# Changing a minibinder against biotin carboxyl carrier protein

The target was the biotin carboxyl carrier protein of acetyl-CoA carboxylase from Pseudomonadota.

Target sequence: MSPLPGTFYRKPSPDSENFKNDGDSVEIDDVVGLAEVMKSFHEIKSTVSGGKIQFLIEDGDAIMPGQVIAEVE

Starting binder, the first reference: RERIVVNMNEIVEVMDDLDDLRRLFRMSVRIFREEVRMYAAGESEEITEELLRDFGSFVIAIRRRIEELERAAQ

Predicted structure:
């Protein structure tokens, strides 16, 4: 579907490094990305701990409600 | 495997710009209606009951936030 209500970003600004890279360990409340809705930006935090993150979508990808952005294993 | 999902309802619950919320609502209702139509017609394998449930919840959350802000402005 071409326009969606949100946009996903891997980093806090274009000149910054990613919050997390594939293979990084994550804990609950670690910031893993940003969601933009109507020019408002919100941190996406991990809800899981004790594993390595693998992103399923790319920086700048459109997102919908309930979008799975990553897996942790 | 555990999944990380974006919780867009939480984002909407803290938005304060009523014009942005109304635009978001109109956009989201339009998208939701088309997804429901496609699901009912069997026209897309990508649209599942879970997707419709999550998207419907998001539409409701937007309306609730709009109503909260409208009440606060009275």
């Amino acid at each position: 579907m071409s326009p969606l209500p949100g946009t996903f970003y891997r980093k806090p600004s274009p000149d910054s490094e990613n919050f997390k890279n594939d293979g990084d360990s994550v804990e609950i409340d670690d910031v893993v990305g940003l969601a933009e809705v109507m020019k408002s930006f919100h941190e996406i935090k991990s809800t899981v701990s004790g594993g390595k993150i693998q992103f399923l979508i790319e920086d700048g990808d459109a997102i919908m409600p309930g979008q799975v952005i990553a897996e942790v294993e | 495997r555990e999944r990380i999902v974006v919780n867009m309802n939480e984002i909407v619950e803290v938005m304060d710009d009523l014009d942005d919320l109304r635009r978001l609502f109109r956009m989201s209702v339009r998208i939701f209606r088309e997804e429901v139509r496609m699901y009912a017609a069997g026209e897309s394998e990508e649209i599942t009951e879970e997707l419709l449930r999550d998207f419907g919840s998001f539409v409701i959350a937007i309306r609730r936030r709009i109503e909260e802000l409208e009440r606060a402005a009275q």

All structures and outcomes here were computed, with nothing measured in the lab.

## R3K and I11L

The first candidate, R3K with I11L, was a poorer predicted binder. On the binder's strand, lysine kept arginine's contact with target Val68. In helix 1, leucine reached target Ser40 and Phe41 as well as Val37 and His42, but binder Val6 lost packing against target Ile44 and Gln67. Gains in one place may have cost fit in another.

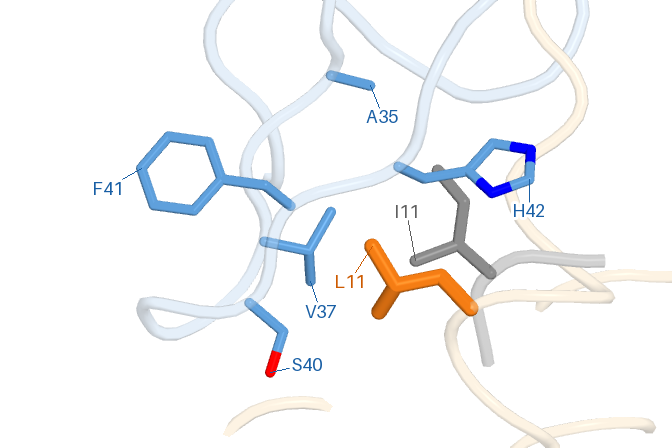
I11L near target Val37, Ser40, Phe41 and His42, with the old side chain gray, the new one orange and target residues blue. Dashes in these pictures mark polar contacts in a single prediction; the description keeps to bonds found in a majority of the models.

## D20W and S28L

Together, D20W and S28L were computed to be strongly unfavorable. Both enlarged helix 2 side chains: tryptophan added target Val37 and a hydrogen bond to the Met38 backbone, while leucine settled against target Pro5. Binder Val6 and Met15 lost contacts, suggesting that the bulk displaced other parts of the interface.

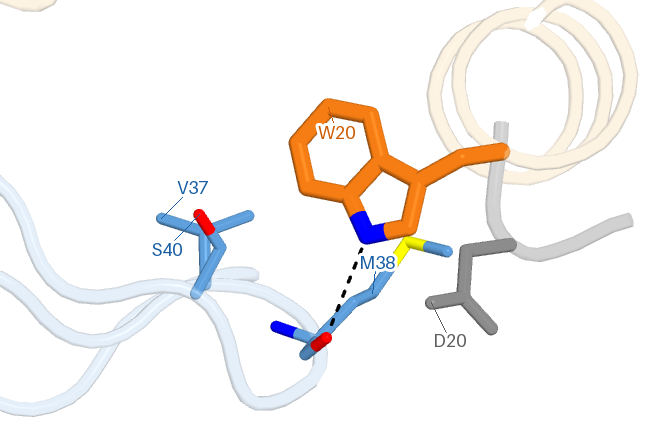
D20W beside target Val37, Met38 and Ser40.

## I11M and M15I

Pairing I11M with M15I was predicted to be harmful. Binder Met11 spread farther along the target, reaching Ala35, Glu36 and Phe41. However, the shorter isoleucine at loop position 15 only grazed target Met38, where methionine had rested.

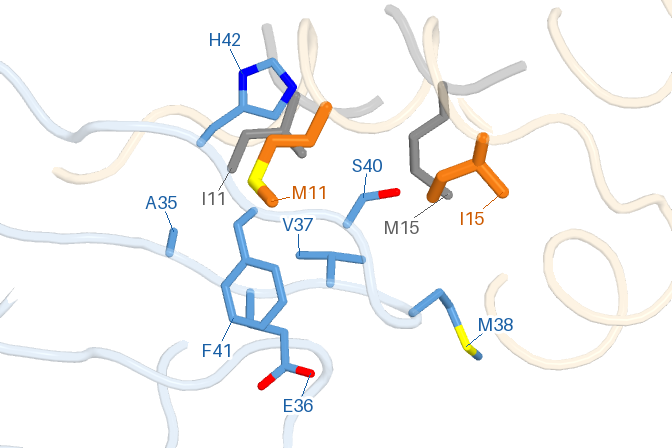
I11M and M15I with target Ala35 through Met38 and Ser40 through His42.

## I11P, D20E and F55A

I11P, D20E and F55A made a much poorer predicted binder. Proline still met target Val37 and His42, but glutamate hardly reached target Met38. In helix 3, binder Phe55 had covered target Pro5, Met64 and Pro65, whereas alanine merely brushed Pro65. Aromatic rings sit well against prolines, so removing this one plausibly contributed.

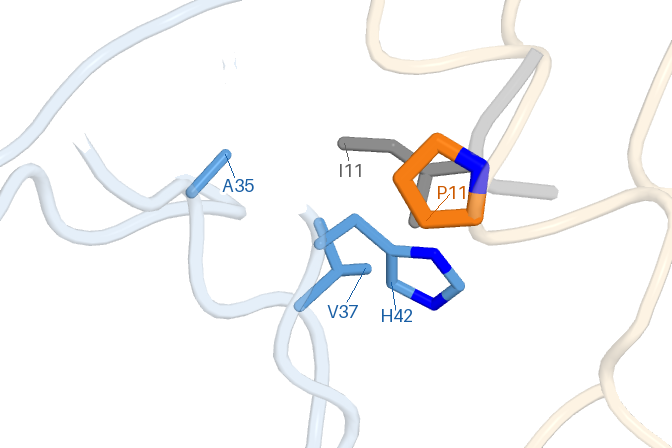
I11P near target Ala35, Val37 and His42.

## V5A and V6I

The strand changes V5A and V6I were predicted to be harmless, though without benefit, so the reference stayed. Alanine retained target Val68 and let go of Gln67. Isoleucine kept target Ile44 and Ile63, adding Ile69 and a backbone hydrogen bond with Gly66. This nonpolar patch apparently had room for another carbon.

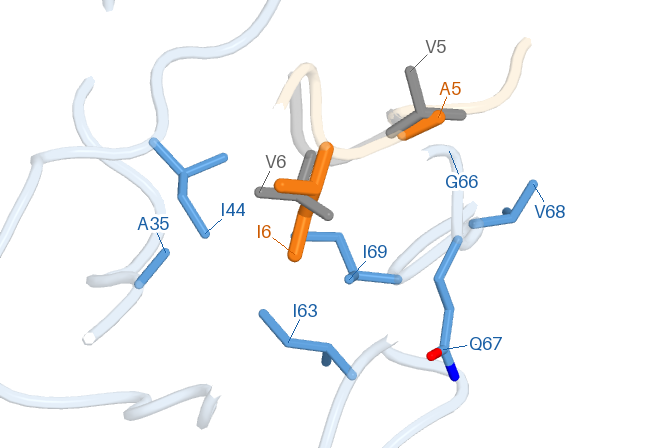
V6I and V5A with target Ile44, Ile63 and Gly66 through Ile69.

## I4V, I11S and D20L

The combination of I4V, I11S and D20L was computed to be unfavorable. Shortening binder Ile4 preserved its backbone hydrogen bonds but gave up target Val32, Ser46 and Val72. Serine put a small polar group beside target Val37, and leucine largely lost aspartate's contact with target Met38. Thinner nonpolar packing was a likely cost.

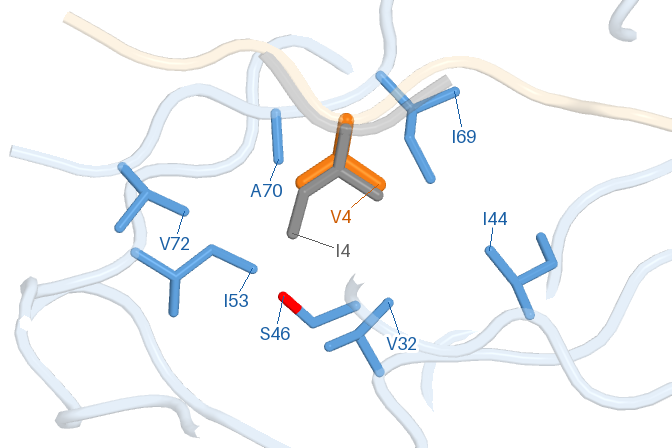
I4V among target Val32, Ser46, Ile69, Ala70 and Val72.

## I11H, V14H and M27E

With I11H, V14H and M27E, the candidate was a poorer predicted binder. Binder His11 hydrogen-bonded to the backbone of target Val37, while binder His14 found no lasting partner. Binder Met27 had lain across target Pro3, Leu4 and Pro5; glutamate kept only Leu4, and its charge probably suited that nonpolar loop less well.

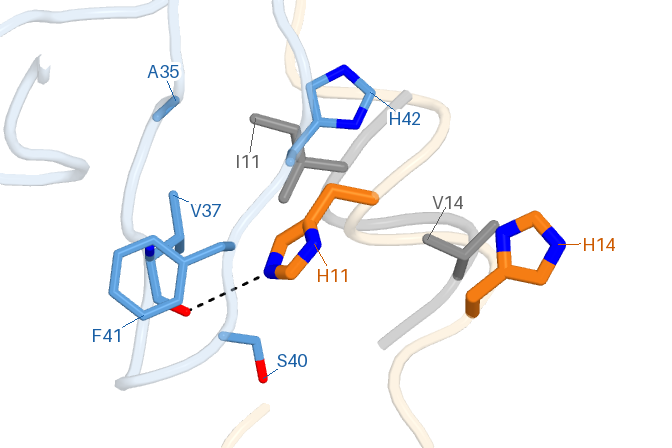
I11H and V14H near target Val37, Ser40 and His42.

## E2P and D54A

E2P with D54A was computed to be neutral and was not kept. Like glutamate, proline touched target Val48 and formed a backbone hydrogen bond with Val72. Binder position 54 only skimmed target Pro65 and Gly66 either way.

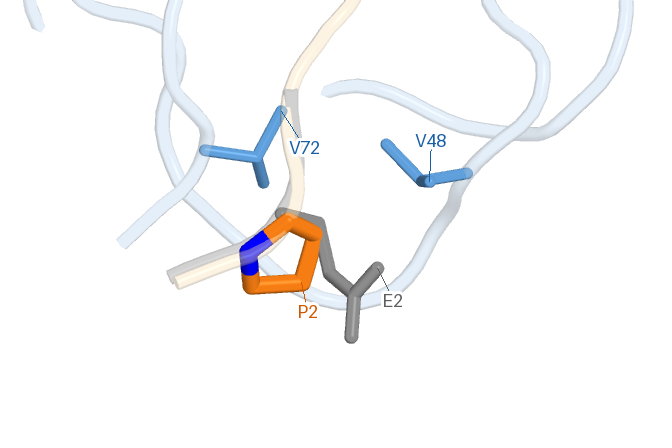
E2P beside target Val48 and Val72.

## R1P, V6A and M8N

R1P, V6A and M8N were predicted to be very harmful together. Proline removed binder Arg1's salt bridges to target Glu71 and Glu73. Alanine maintained backbone pairing but no longer reached target Ile44 or Ile63. Asparagine at loop position 8 gave up target Pro5 and Met64 while gaining Val37. Backbone pairing evidently could not compensate for these losses.

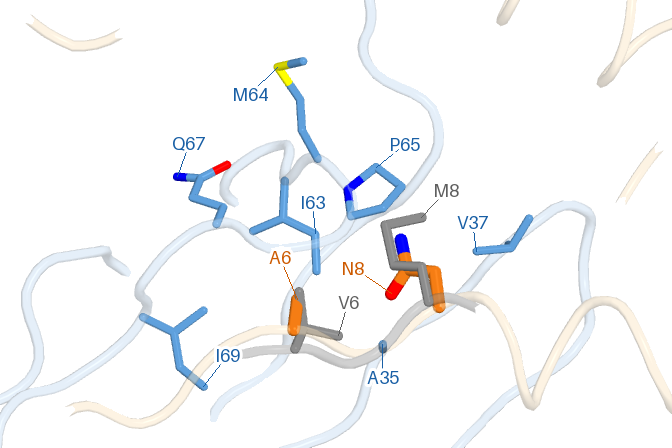
V6A and M8N with target Val37, Ile63, Met64, Pro65 and Gln67.

## L24Q, E35L and L51N

Introducing L24Q, E35L and L51N gave a far poorer predicted binder. Binder Leu24 had bridged target Pro5, Val37 and Met38, of which glutamine held only Met38. Asparagine largely withdrew from target Met64, and binder Leu35 stayed too distant to substitute. Making both leucines polar probably left these hydrophobic surfaces poorly covered.

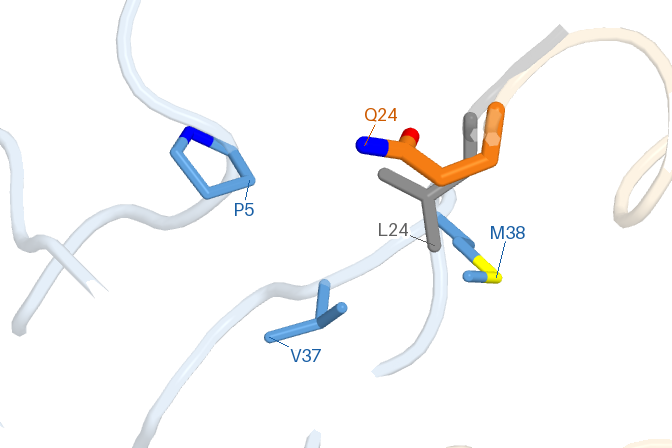
L24Q facing target Pro5, Val37 and Met38.

## E10P and V59I

E10P and V59I were computed to be favorable, and this candidate became the reference. Binder Glu10 had lacked a stable partner, but proline rested against target His42. Binder Met8 also gained target Gly6 and Val37. Proline may have steadied the start of helix 1. Binder position 59 stayed off the interface, although an indirect contribution could not be excluded.

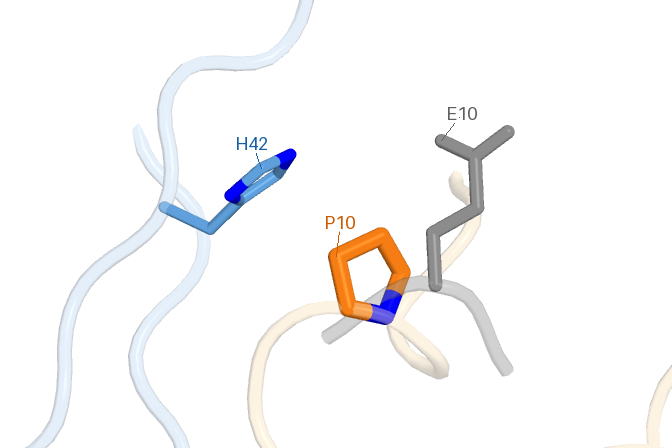
E10P next to target His42.

## E2Q, V5A and S28H

Against the new reference, E2Q, V5A and S28H were predicted to be harmful. Glutamine added a hydrogen bond to the backbone of target Ser49, and alanine kept valine's partners. Histidine reached target Pro65, but farther along helix 2, binder Ile31 and Glu35 lost target Leu4 and Met64, respectively. As with S28L, a larger side chain may have shifted the fit.

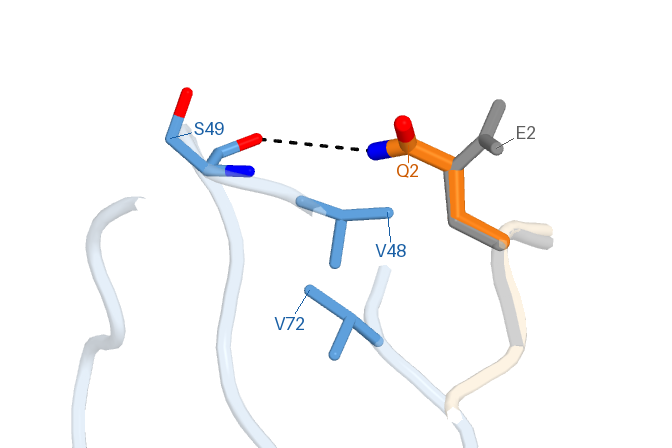
E2Q with target Val48, Ser49 and Val72.

## E2A and I31E

The pair E2A and I31E was predicted to be harmless but was not adopted. Alanine preserved the contacts with target Val48 and Val72, and glutamate leaned on target Leu4 as isoleucine had, perhaps using its nonpolar stem.

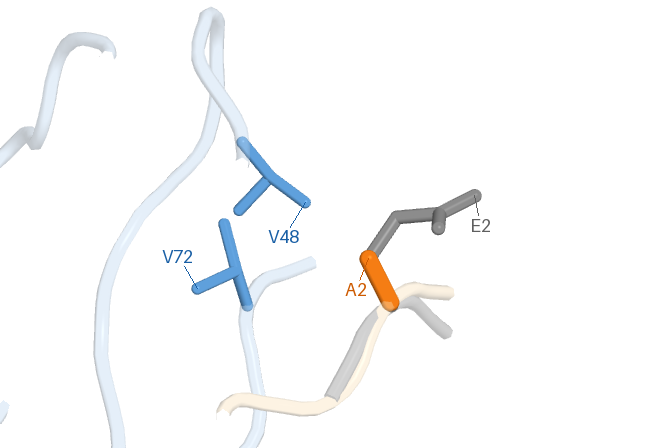
E2A near target Val48 and Val72.

## R1S, E2Q and L51F

R1S, E2Q and L51F produced a better predicted binder, which became the reference. Serine surrendered the salt bridges to target Glu71 and Glu73, so those appeared dispensable. Glutamine again bonded to the backbone of target Ser49. In helix 3, phenylalanine extended leucine's coverage of target Met64 to Gly66, whose lack of a side chain can let a flat ring approach. No change was tested alone.

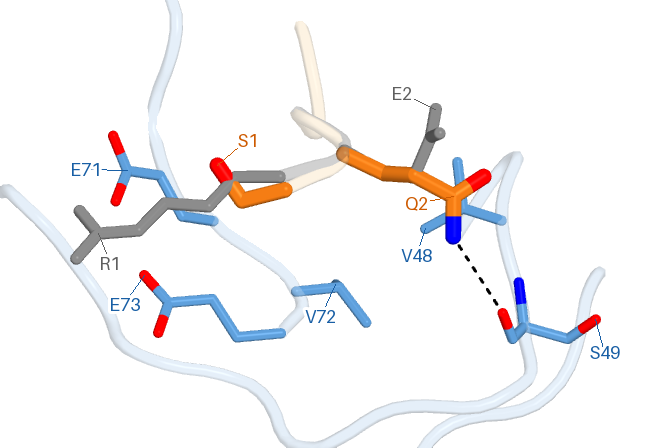
E2Q and R1S with target Val48, Ser49 and Glu71 through Glu73.

## V5F and D54E

Adding V5F and D54E was computed to be unfavorable. Both positions retained target Gly66, and phenylalanine added Val68. Elsewhere, binder Met8, Ile11 and Ile31 lost target Gly6, Phe41 and Pro5, respectively, hinting that the larger residues nudged the binder aside.

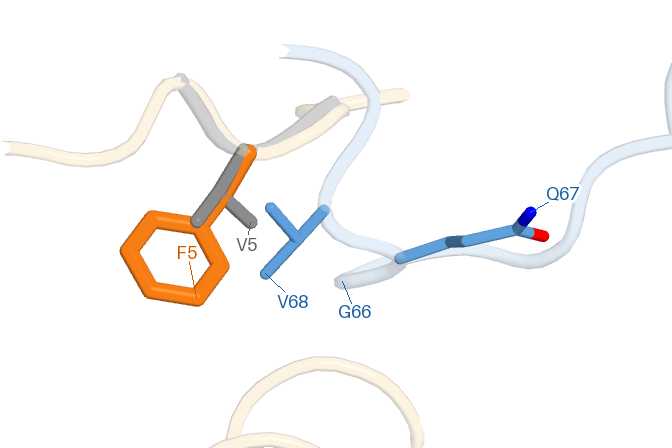
V5F beside target Gly66, Gln67 and Val68.

## R3P, V5A and E67A

R3P, V5A and E67A were computed to be neutral, leaving the reference in place. Proline kept arginine's contact with target Val68, and binder Ala5 touched target Val68 as well as Gly66. Binder position 67 remained off the interface. The hydrogen bond to target Ser49 disappeared without evident cost.

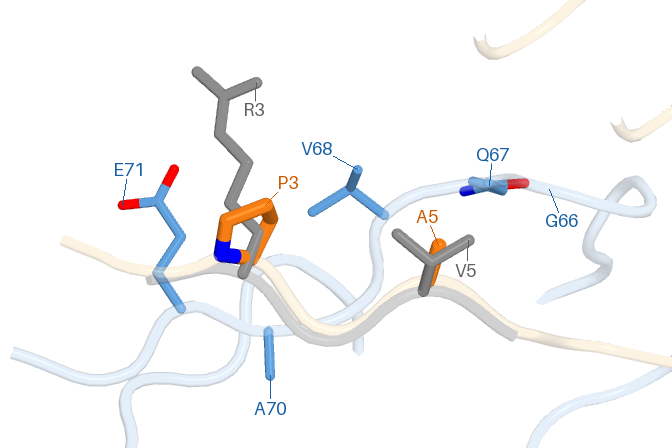
R3P and V5A along target Gly66, Gln67, Val68, Ala70 and Glu71.

## I11Q, E35R and F51R

As a set, I11Q, E35R and F51R were predicted to be severely harmful. Glutamine hydrogen-bonded to the target backbone at Ala35 and Ser40 but lost isoleucine's packing there and at Phe41. Binder Arg35 still met target Met64, whereas binder Arg51 left target Met64 and Gly66 for Gln67. The new bonds seemingly did not repay the lost hydrophobic contact.

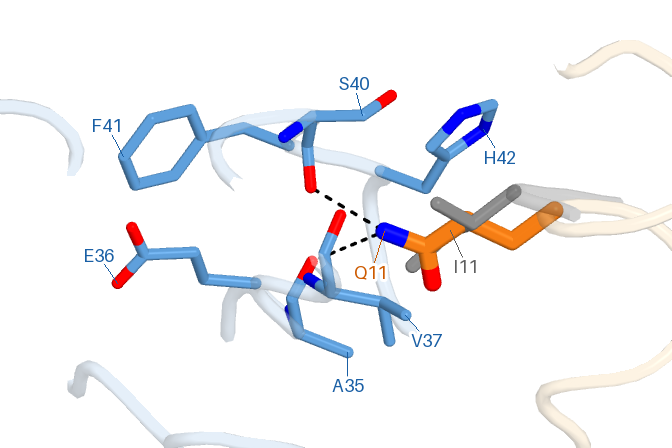
I11Q among target Ala35, Val37, Ser40, Phe41 and His42.

## Q2Y and F51S

The candidate carrying Q2Y and F51S was a poorer predicted binder. Tyrosine kept target Val48 and Val72 but dropped the Ser49 bond. Serine lost the ring's hold on target Met64 and Gly66, the likelier cause given how tolerant binder position 2 had been.

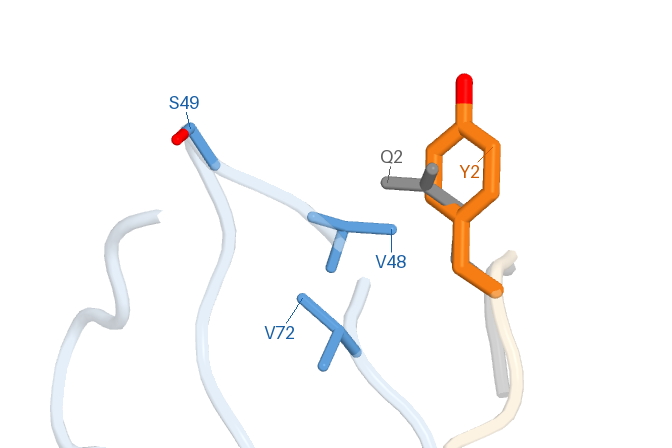
Q2Y beside target Val48, Ser49 and Val72.

## Q2K, V5A and E35Q

Q2K, V5A and E35Q were predicted to be harmless, and the reference stood. Lysine reproduced glutamine's contacts, including the bond to target Ser49. Binder Ala5 still touched target Gly66, and binder Gln35 stayed on target Met64.

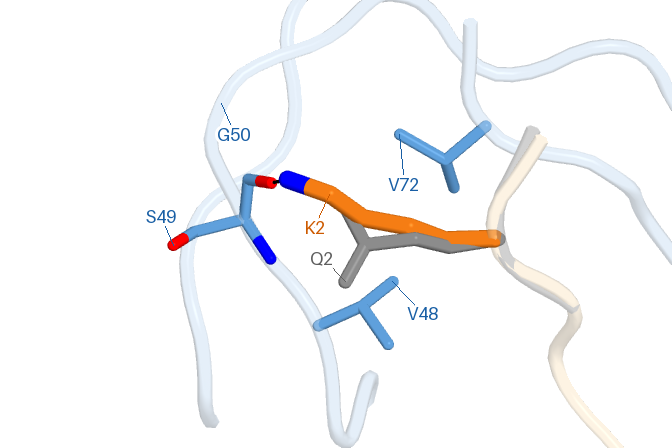
Q2K with target Val48, Ser49, Gly50 and Val72.

## The design with R1S, E2Q, E10P, L51F and V59I

The best design carried R1S, E2Q, E10P, L51F and V59I. It was a far better predicted binder than the start, with a confidently modelled interface.

Final sequence: SQRIVVNMNPIVEVMDDLDDLRRLFRMSVRIFREEVRMYAAGESEEITEEFLRDFGSFIIAIRRRIEELERAAQ

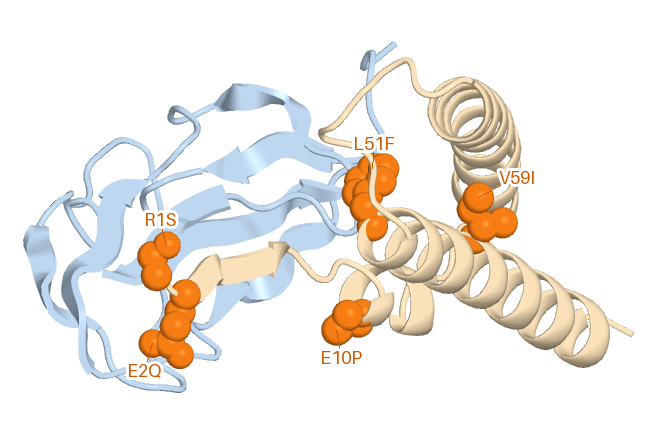
The whole final complex, with the target pale blue, the binder pale orange and side chains differing from the start as orange spheres.

## What this target wanted from a binder

The predictions favored a binder strand paired with the target backbone between Gly66 and Val72, anchored by branched nonpolar side chains: isoleucine at binder position 4, and valine or isoleucine at 6. They also favored binder Pro10 and Ile11 around target His42, and hydrophobic cover from binder Met8, Met15, Leu24 and Met27 across the target's Pro5, Val37, Met38 and Met64. Binder Phe51, Phe55 and the unvaried Phe58 laid rings over the target's Met64 to Gly66 loop.

Binder positions 1, 2, 3, 31 and 35 tolerated some substitution, and position 5 accepted alanine. Candidates fared worse when they shrank the nonpolar anchors or made them polar, replaced binder Ile11, or added bulk at binder positions 5, 20 or 28, even when new hydrogen bonds formed. Because changes always came in groups, these preferences for individual positions remained inferences.